Target, a hemerythrin-like metal-binding protein from Pseudomonadota: MSNEEVFFKWSPEYSVNIKTIDDQHLELVNILNRLFVAVSKREGEKAIAGILDALVSYTQTHFALEERLMRQAKYKDLEPHMAEHKKLLAQLDDLARKHMLEDKPIYFEMLSFLKTWLKEHIQGVDTKYSAALQQSGFSVAAWEREATAEFALMSNSKKWWELWKTA

Starting nanobody binder, numbered sequentially along its chain: EVQLVESGGRLVRTGGSLRLSCAASGFPISRAQIGWFRQAPGKEREVVAAINVIINSTWHADFVKGRFTISRDNAKNTVYLQMNSLKPEDTAVYYCAAMRPDSGGRLALYWGQGTQVTVSS

Backbone model:
């Protein structure tokens, strides 16, 4: 399978110059591409539901980390950025629930919406806070060191409590 | 400095209720996971409940499900354990703990000093 058949082709133009965030954006792109393949190949409702659940969970975790970065950096437009995040999360959760509980199919129009939203959010909105951080004295490198372990806590959202059983 | 201080443990009768508090300082609980453990005399420490404050999700051990409820107040930087329908086997020292990154970016576990809960017949 060639890279030319990828539904959302990642490229360096999507970088917001924060490696931790770029890595998370790439993973969101990978999950979306996996969903596209599953829908295209009619892999069945349980497989699609699992990918949707992963998309919702990862998106939730990613947005929480982004919002924390913006809050720590005292970014002035944090609140409108959080509002955009909340709106998409509600739409994703609703989509996943309808697929699982109401047997509603995922259409390519929905996939196209998600691709467009993610692309425009990264390039239009995320780059604004990244630019503001570069102009401030905020240490992104220090933040990234701490964020790696914190993201591990966040990204295990489905069975996160298993960590406590072996504590 | 990271500190966790438990409070609210006392003697209560079987069937009674009690709320424990875990006041955190040195870090915001909104960026952590917090757990409650208990240790009865001669027994190993066991996890009772935990909260992932980052994603607003809770978990309770089966042996307390329906009786104990973990919750938090981010403004007070405090996590709570509401304990209802208490039984003598709930008698233990209760500890809170925080799971969060340390300064080197590694995941670390921080413990409180504990608070005694005693449930009488």
């Amino acid at each position: 399978m060639s890279n030319e058949e990828v539904f959302f082709k990642w490229s360096p133009e999507y970088s917001v110059n924060i490696k931790t965030i770029d890595d998370q954006h790439l993973e969101l792109v990978n999950i979306l591409n996996r969903l596209f393949v599953a829908v295209s190949k009619r892999e069945g409702e349980k497989a699609i539901a699992g990918i949707l659940d992963a998309l919702v969970s990862y998106t939730q975790t990613h947005f929480a980390l982004e919002e924390r970065l913006m809050r720590q950096a005292k970014y002035k437009d944090l609140e409108p950025h959080m509002a955009e995040h909340k709106k998409l999360l509600a739409q994703l959760d609703d989509l996943a629930r309808k697929h699982m509980l109401e047997d509603k199919p995922i259409y390519f129009e929905m996939l196209s919406f998600l691709k467009t939203w993610l692309k425009e959010h990264i390039q239009g909105v995320d780059t604004k806070y990244s630019a503001a951080l570069q102009q401030s004295g905020f240490s992104v490198a220090a933040w990234e060191r701490e964020a790696t372990a914190e993201f591990a806590l966040m990204s295990n959202s489905k069975k996160w409590w298993e960590l406590w059983k072996t504590a | 400095e990271v500190q966790l201080v438990e409070s609210g443990g006392r003697l209560v009768r079987t069937g009674g209720s009690l709320r424990l508090s875990c006041a955190a300082s040195g870090f915001p609980i909104s960026r952590a996971q917090i757990g409650w453990f208990r240790q009865a005399p001669g027994k190993e420490r066991e996890v009772v409940a935990a909260i992932n404050v980052i994603i607003n999700s809770t978990w309770h051990a089966d042996f307390v499900k329906g009786r104990f409820t973990i919750s938090r107040d981010n403004a007070k930087n405090t996590v709570y354990l509401q304990m209802n329908s208490l039984k003598p086997e709930d008698t233990a020292v209760y500890y809170c703990a925080a799971m969060r990154p340390d300064s080197g970016g590694r995941l670390a576990l921080y413990w409180g000093q504990g608070t005694q809960v005693t449930v009488s017949s």

All structures and binding outcomes here are computed predictions, not measurements.

## Step 1: R31K, N52M, T58R

These CDR1 and CDR2 residues have no defined contacts, because the starting binder cannot be reliably placed on the target. Introducing the substitutions lowers predicted affinity. The variant is also unplaced, so contacts offer no explanation, and the starting design stays.

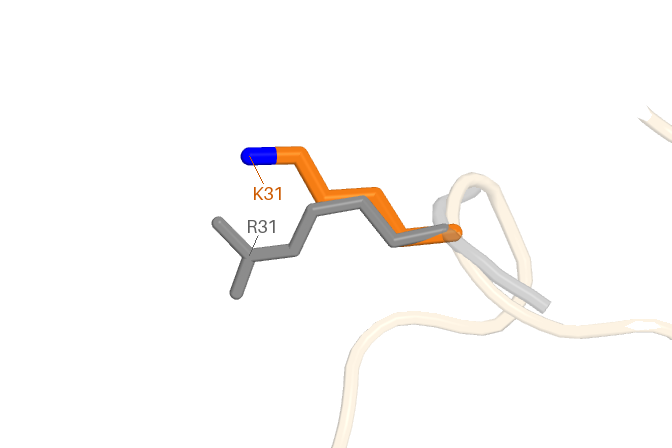
R31K, with no target residue close enough to draw; close-ups show old side chains in gray, new ones in orange and target residues in blue. Only one of the repeated predictions is pictured each time, with dashes for its possible hydrogen bonds; the text counts only contacts that most of the models share.

## Step 2: N52Y, L107M

Binder N52 in CDR2 and L107 in CDR3 likewise have no assigned partners. The variant's modelled engagement with the target fades. Its placement remains too uncertain to suggest why, and both substitutions are dropped.

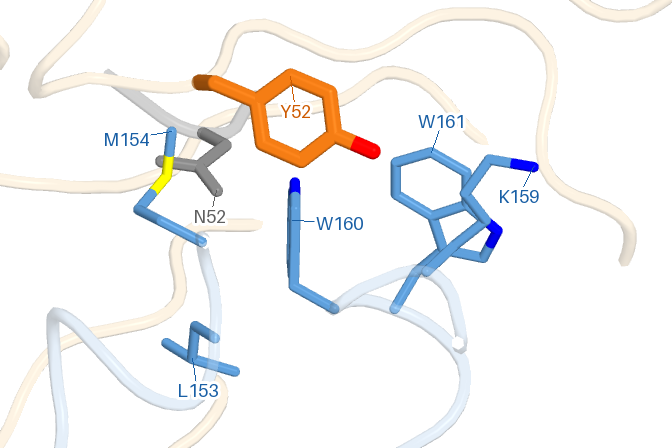
N52Y with target L153, M154, K159, W160 and W161.

## Step 3: R100Y, D102N, R106Y

Three charged CDR3 residues, none with defined contacts, become neutral. The calculation suggests better binding, making this the best design so far. The binder now adopts a definite position, but Y106 only grazes target W10, and Y100 and N102 find no lasting partner. These contacts hardly explain the gain.

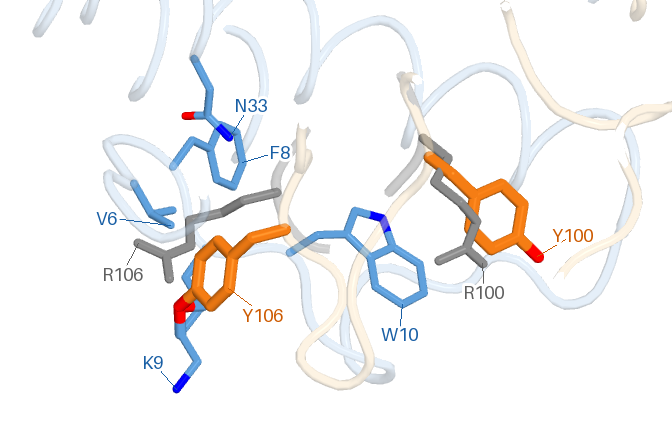
R106Y and R100Y with target V6, F8, K9, W10 and N33.

## Step 4: V53N, P101I

Neither V53 in CDR2 nor P101 in CDR3 touches the target consistently. The variant is predicted to bind more strongly than the best design so far, and both substitutions carry forward. The binder docks differently, with I101 against target T61, L65, E150 and M154, while binder N53 has no stable contact. Isoleucine plausibly fills a partly nonpolar patch, and removing proline may free the loop, though neither substitution is tested alone.

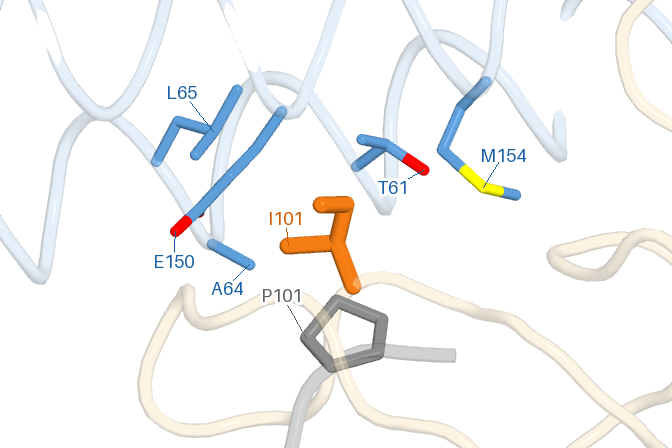
P101I with target T61, A64, L65, E150 and M154.

## Step 5: R31L, N56G, Y106T

R31 in CDR1 lies against target S57 and Q60, and N56 in CDR2 has no regular partner. Y106 in CDR3 rests on target R68 and hydrogen-bonds to Q72. Introducing these substitutions sharply lowers predicted affinity, so they are discarded. The binder loses its defined position, perhaps because leucine and threonine cannot reach the polar helical surface as the longer residues do.

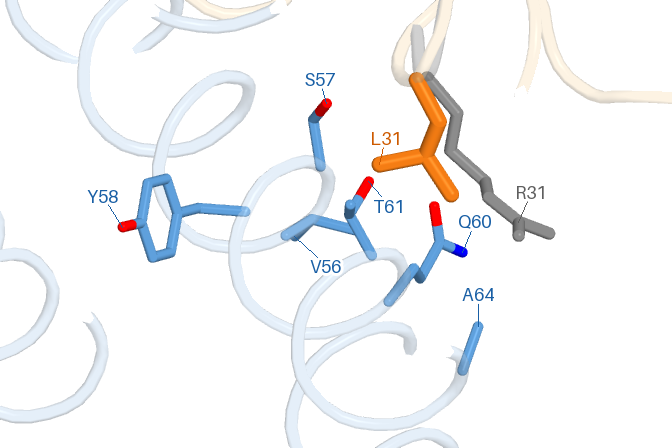
R31L with target S57, Y58, Q60 and T61.

## Step 6: S30A, Q33L, I54H

In CDR1, the S30 backbone hydrogen-bonds to target S57. Binder Q33 sits among target M154, W160 and W164, hydrogen-bonding to W164 and the backbone of L153 and M154. I54 in CDR2 meets target M154 and S155. Predicted engagement falls steeply, and the variant is set aside. No reliable complex emerges. Leucine cannot make glutamine's side-chain hydrogen bonds, which may contribute.

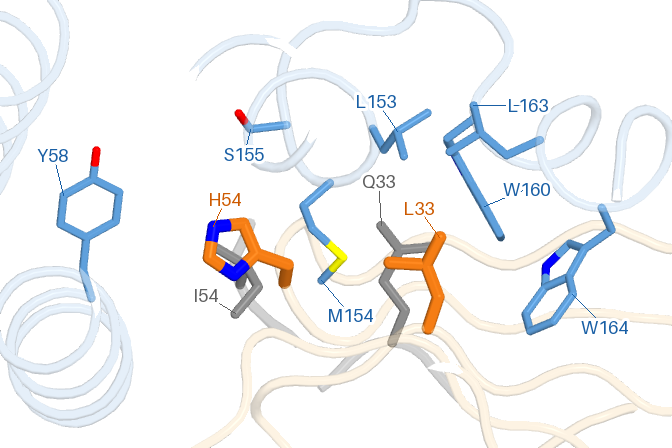
Q33L and I54H with target Y58, L153, M154, S155, W160 and W164.

## Step 7: Q33W, G35W

In CDR1, Q33 hydrogen-bonds to target L153, M154 and W164, and G35 just reaches W164. Modelling suggests much poorer binding, and neither substitution is kept. The variant has no settled position. Two added indole rings probably crowd a region already occupied by the target's own tryptophans.

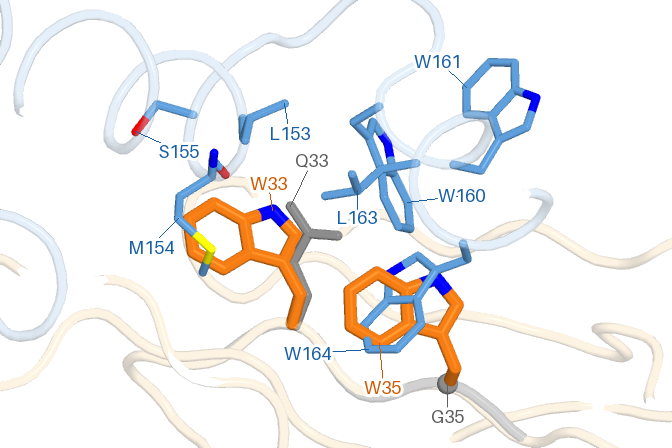
Q33W and G35W with target L153, M154, W160 and W164.

## Step 8: R31M, A50Y, S103K

Binder R31 contacts target S57 and Q60, A50 in CDR2 sits against target W160 and W164, and S103 in CDR3 brushes target A64. The variant is expected to bind far less strongly than the best design so far and is dropped. Docking becomes uncertain. Tyrosine may be too large for alanine's space, although the other changes could also matter.

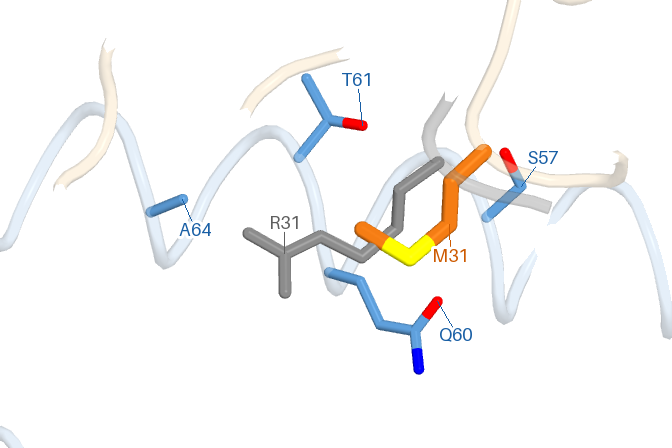
R31M with target S57, Q60, T61 and A64.

## Step 9: I51F, M99Y, I101Q

I51 in CDR2 grazes target W160. In CDR3, M99 nestles against target M154, L163 and W164, and I101 against target T61, L65, E150 and M154. Introducing the substitutions greatly reduces computed affinity, and none is retained. With no dependable complex, one inference is that rigid rings and a polar amide fit this largely hydrophobic surface poorly.

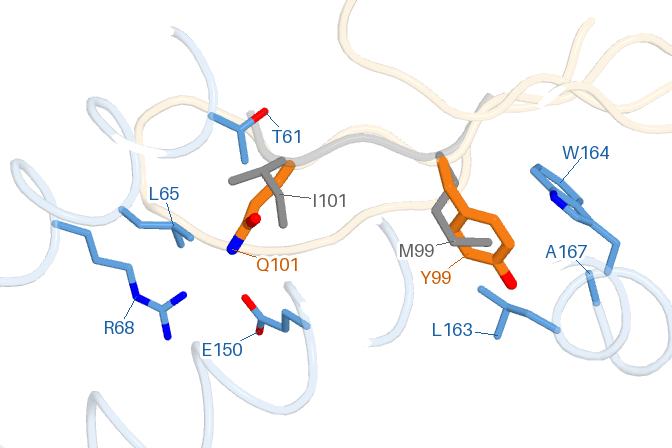
I101Q and M99Y with target T61, L65, E150, L163 and W164.

## Step 10: Y100L, G105W

In CDR3, Y100 lightly contacts target M154, and the G105 backbone hydrogen-bonds to target R68. The variant's modelled engagement fades markedly, so it is discarded. It finds no clear docking position. Tryptophan may crowd the interface or prevent a backbone shape that glycine allows.

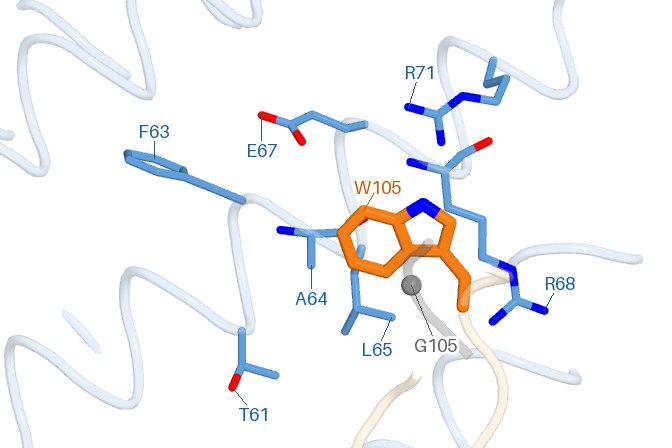
G105W with target A64, L65, E67, R68 and R71.

## Step 11: R31K, N53L, Y100L

Binder R31 meets target S57 and Q60, binder N53 has no lasting contact, and binder Y100 skims target M154. The prediction points to far poorer binding, and the substitutions are dropped. Placement is again unreliable. Every variant altering binder R31 or Y100 fares worse, but always with other changes present, so the cause is unresolved.

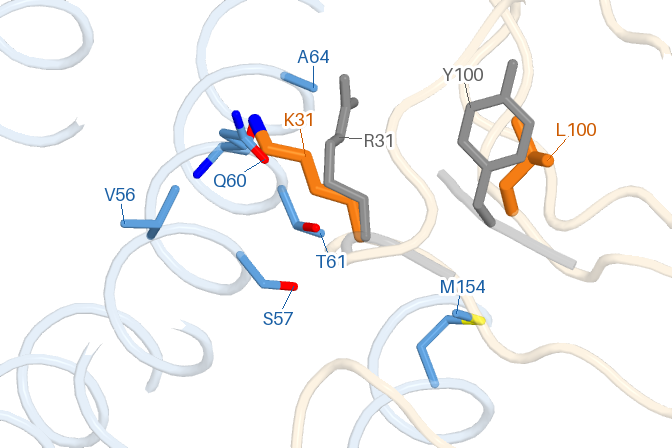
R31K and Y100L with target S57, Q60, T61 and M154.

## Step 12: A50V, L107D

Binder A50 abuts target W160 and W164. L107 in CDR3 lies against target E150, L153 and M154, and its backbone hydrogen-bonds to E150. In the model, the variant binds much less strongly than the best design so far and is rejected. No definite complex forms. Aspartate may be repelled by target E150 while giving up nonpolar contact, and valine may crowd the tryptophans.

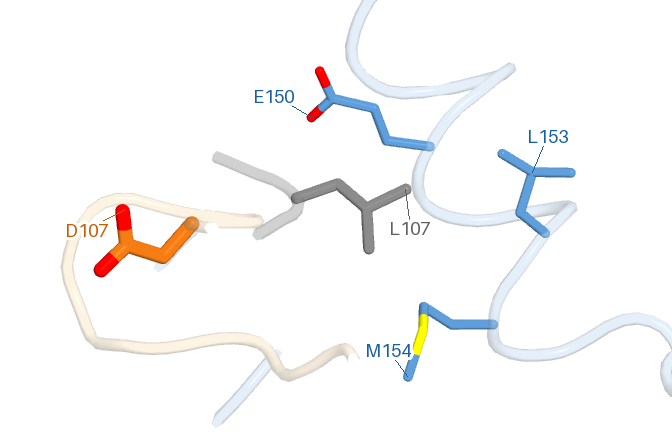
L107D with target E150, L153 and M154.

## Step 13: S30L, G105L

Binder S30 and G105 hydrogen-bond through their backbones to target S57 and R68, respectively. Introducing the leucines lowers predicted affinity by a wide margin, and neither is kept. The binder can no longer be placed reliably. Leucine has the same backbone bonding groups, so the likelier problem is bulk or altered loop shape.

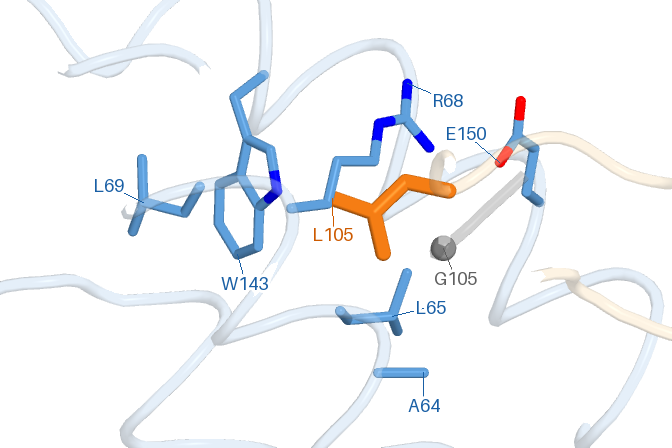
G105L with target A64, L65, R68, L69, W143 and E150.

## Step 14: I34T, A108V

I34 in CDR1 only brushes target W164, and A108 in CDR3 has no consistent partner. Predicted engagement intensifies, and this becomes the best design so far. Contacts at both positions are unchanged, but others shift. Binder Q33 and M99 gain packing against target L153, and binder I54 against target Y58. Binder Q33 and N52 lose their hydrogen bonds to the target M154 backbone, and Q33 stops packing against that residue. The benefit may therefore be indirect, through loop positioning.

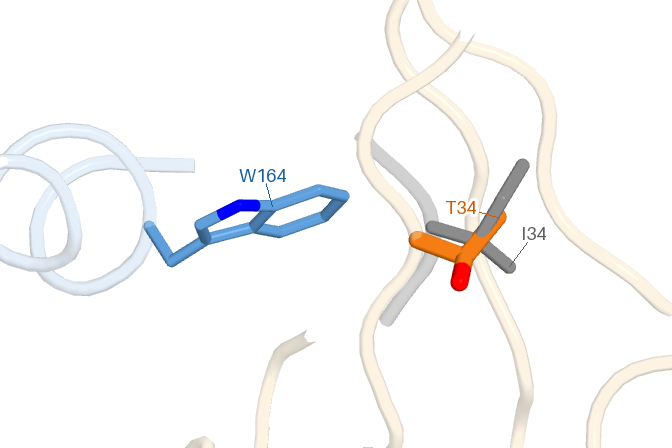
I34T with target W164.

## Step 15: T34I, G35A, G105Q

Binder T34 and G35 lightly touch target W164, and the binder's G105 backbone hydrogen-bonds to target R68. The calculation suggests much poorer binding, and the substitutions are discarded. The binder shifts. Its I34 still grazes W164 and A35 sits against it, but Q105 only skims target R68, Q72 and E146, without the hydrogen bond. Binder I54, M99 and I101 lose packing against target Y58, L153 and T61, respectively. A need for glycine at 105 would fit all three replacements tried, though none is isolated.

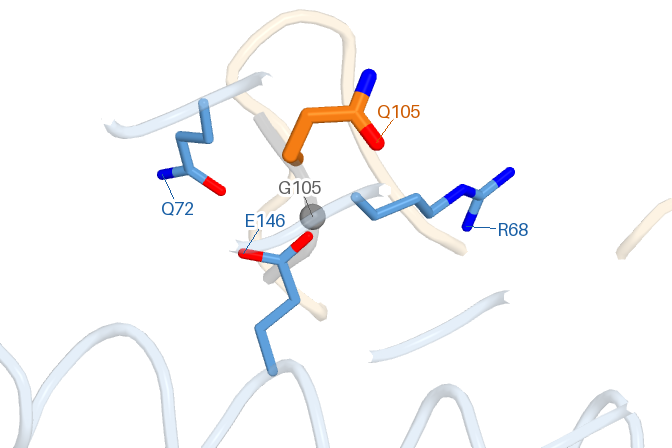
G105Q with target R68, Q72 and E146.

## Best design and what the predictions favor

The best design comes from step 14 and carries I34T, V53N, R100Y, P101I, D102N, R106Y and A108V. It is predicted to bind far better than the start, with moderate confidence in its interface.

Final sequence: EVQLVESGGRLVRTGGSLRLSCAASGFPISRAQTGWFRQAPGKEREVVAAINNIINSTWHADFVKGRFTISRDNAKNTVYLQMNSLKPEDTAVYYCAAMYINSGGYLVLYWGQGTQVTVSS

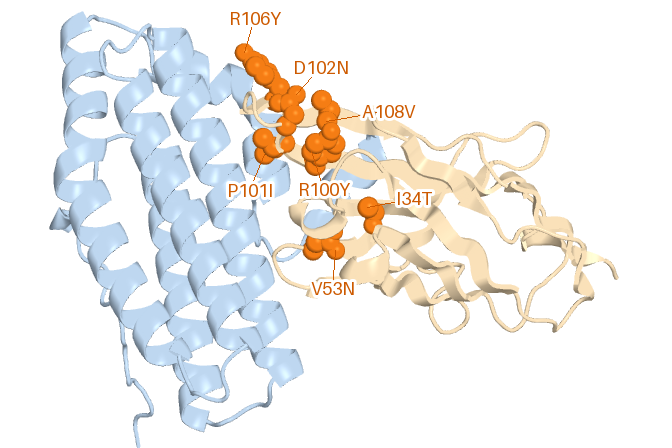
The final complex, with the target pale blue, the binder pale orange and side chains that differ from the start as orange spheres.

The predictions favor a binder that surrounds target W160 and W164, using small A50 and A97, hydrophobic F37, I55, W59 and M99, and hydrogen-bonding Q33 and S57. In CDR3, aliphatic I101 and L107 cover the target helix around E150 and L153, while the G105 backbone and aromatic Y106 meet target R68. At the edge, the binder's long R31 reaches target Q60, nonpolar I54 meets target Y58, and N74 hydrogen-bonds to target D53.

The predictions disfavor added bulk at binder positions 35, 50 and 105, loss of the amide at 33, and polar or charged replacements at 101 and 107. Because every step combines substitutions, each of these preferences remains an inference.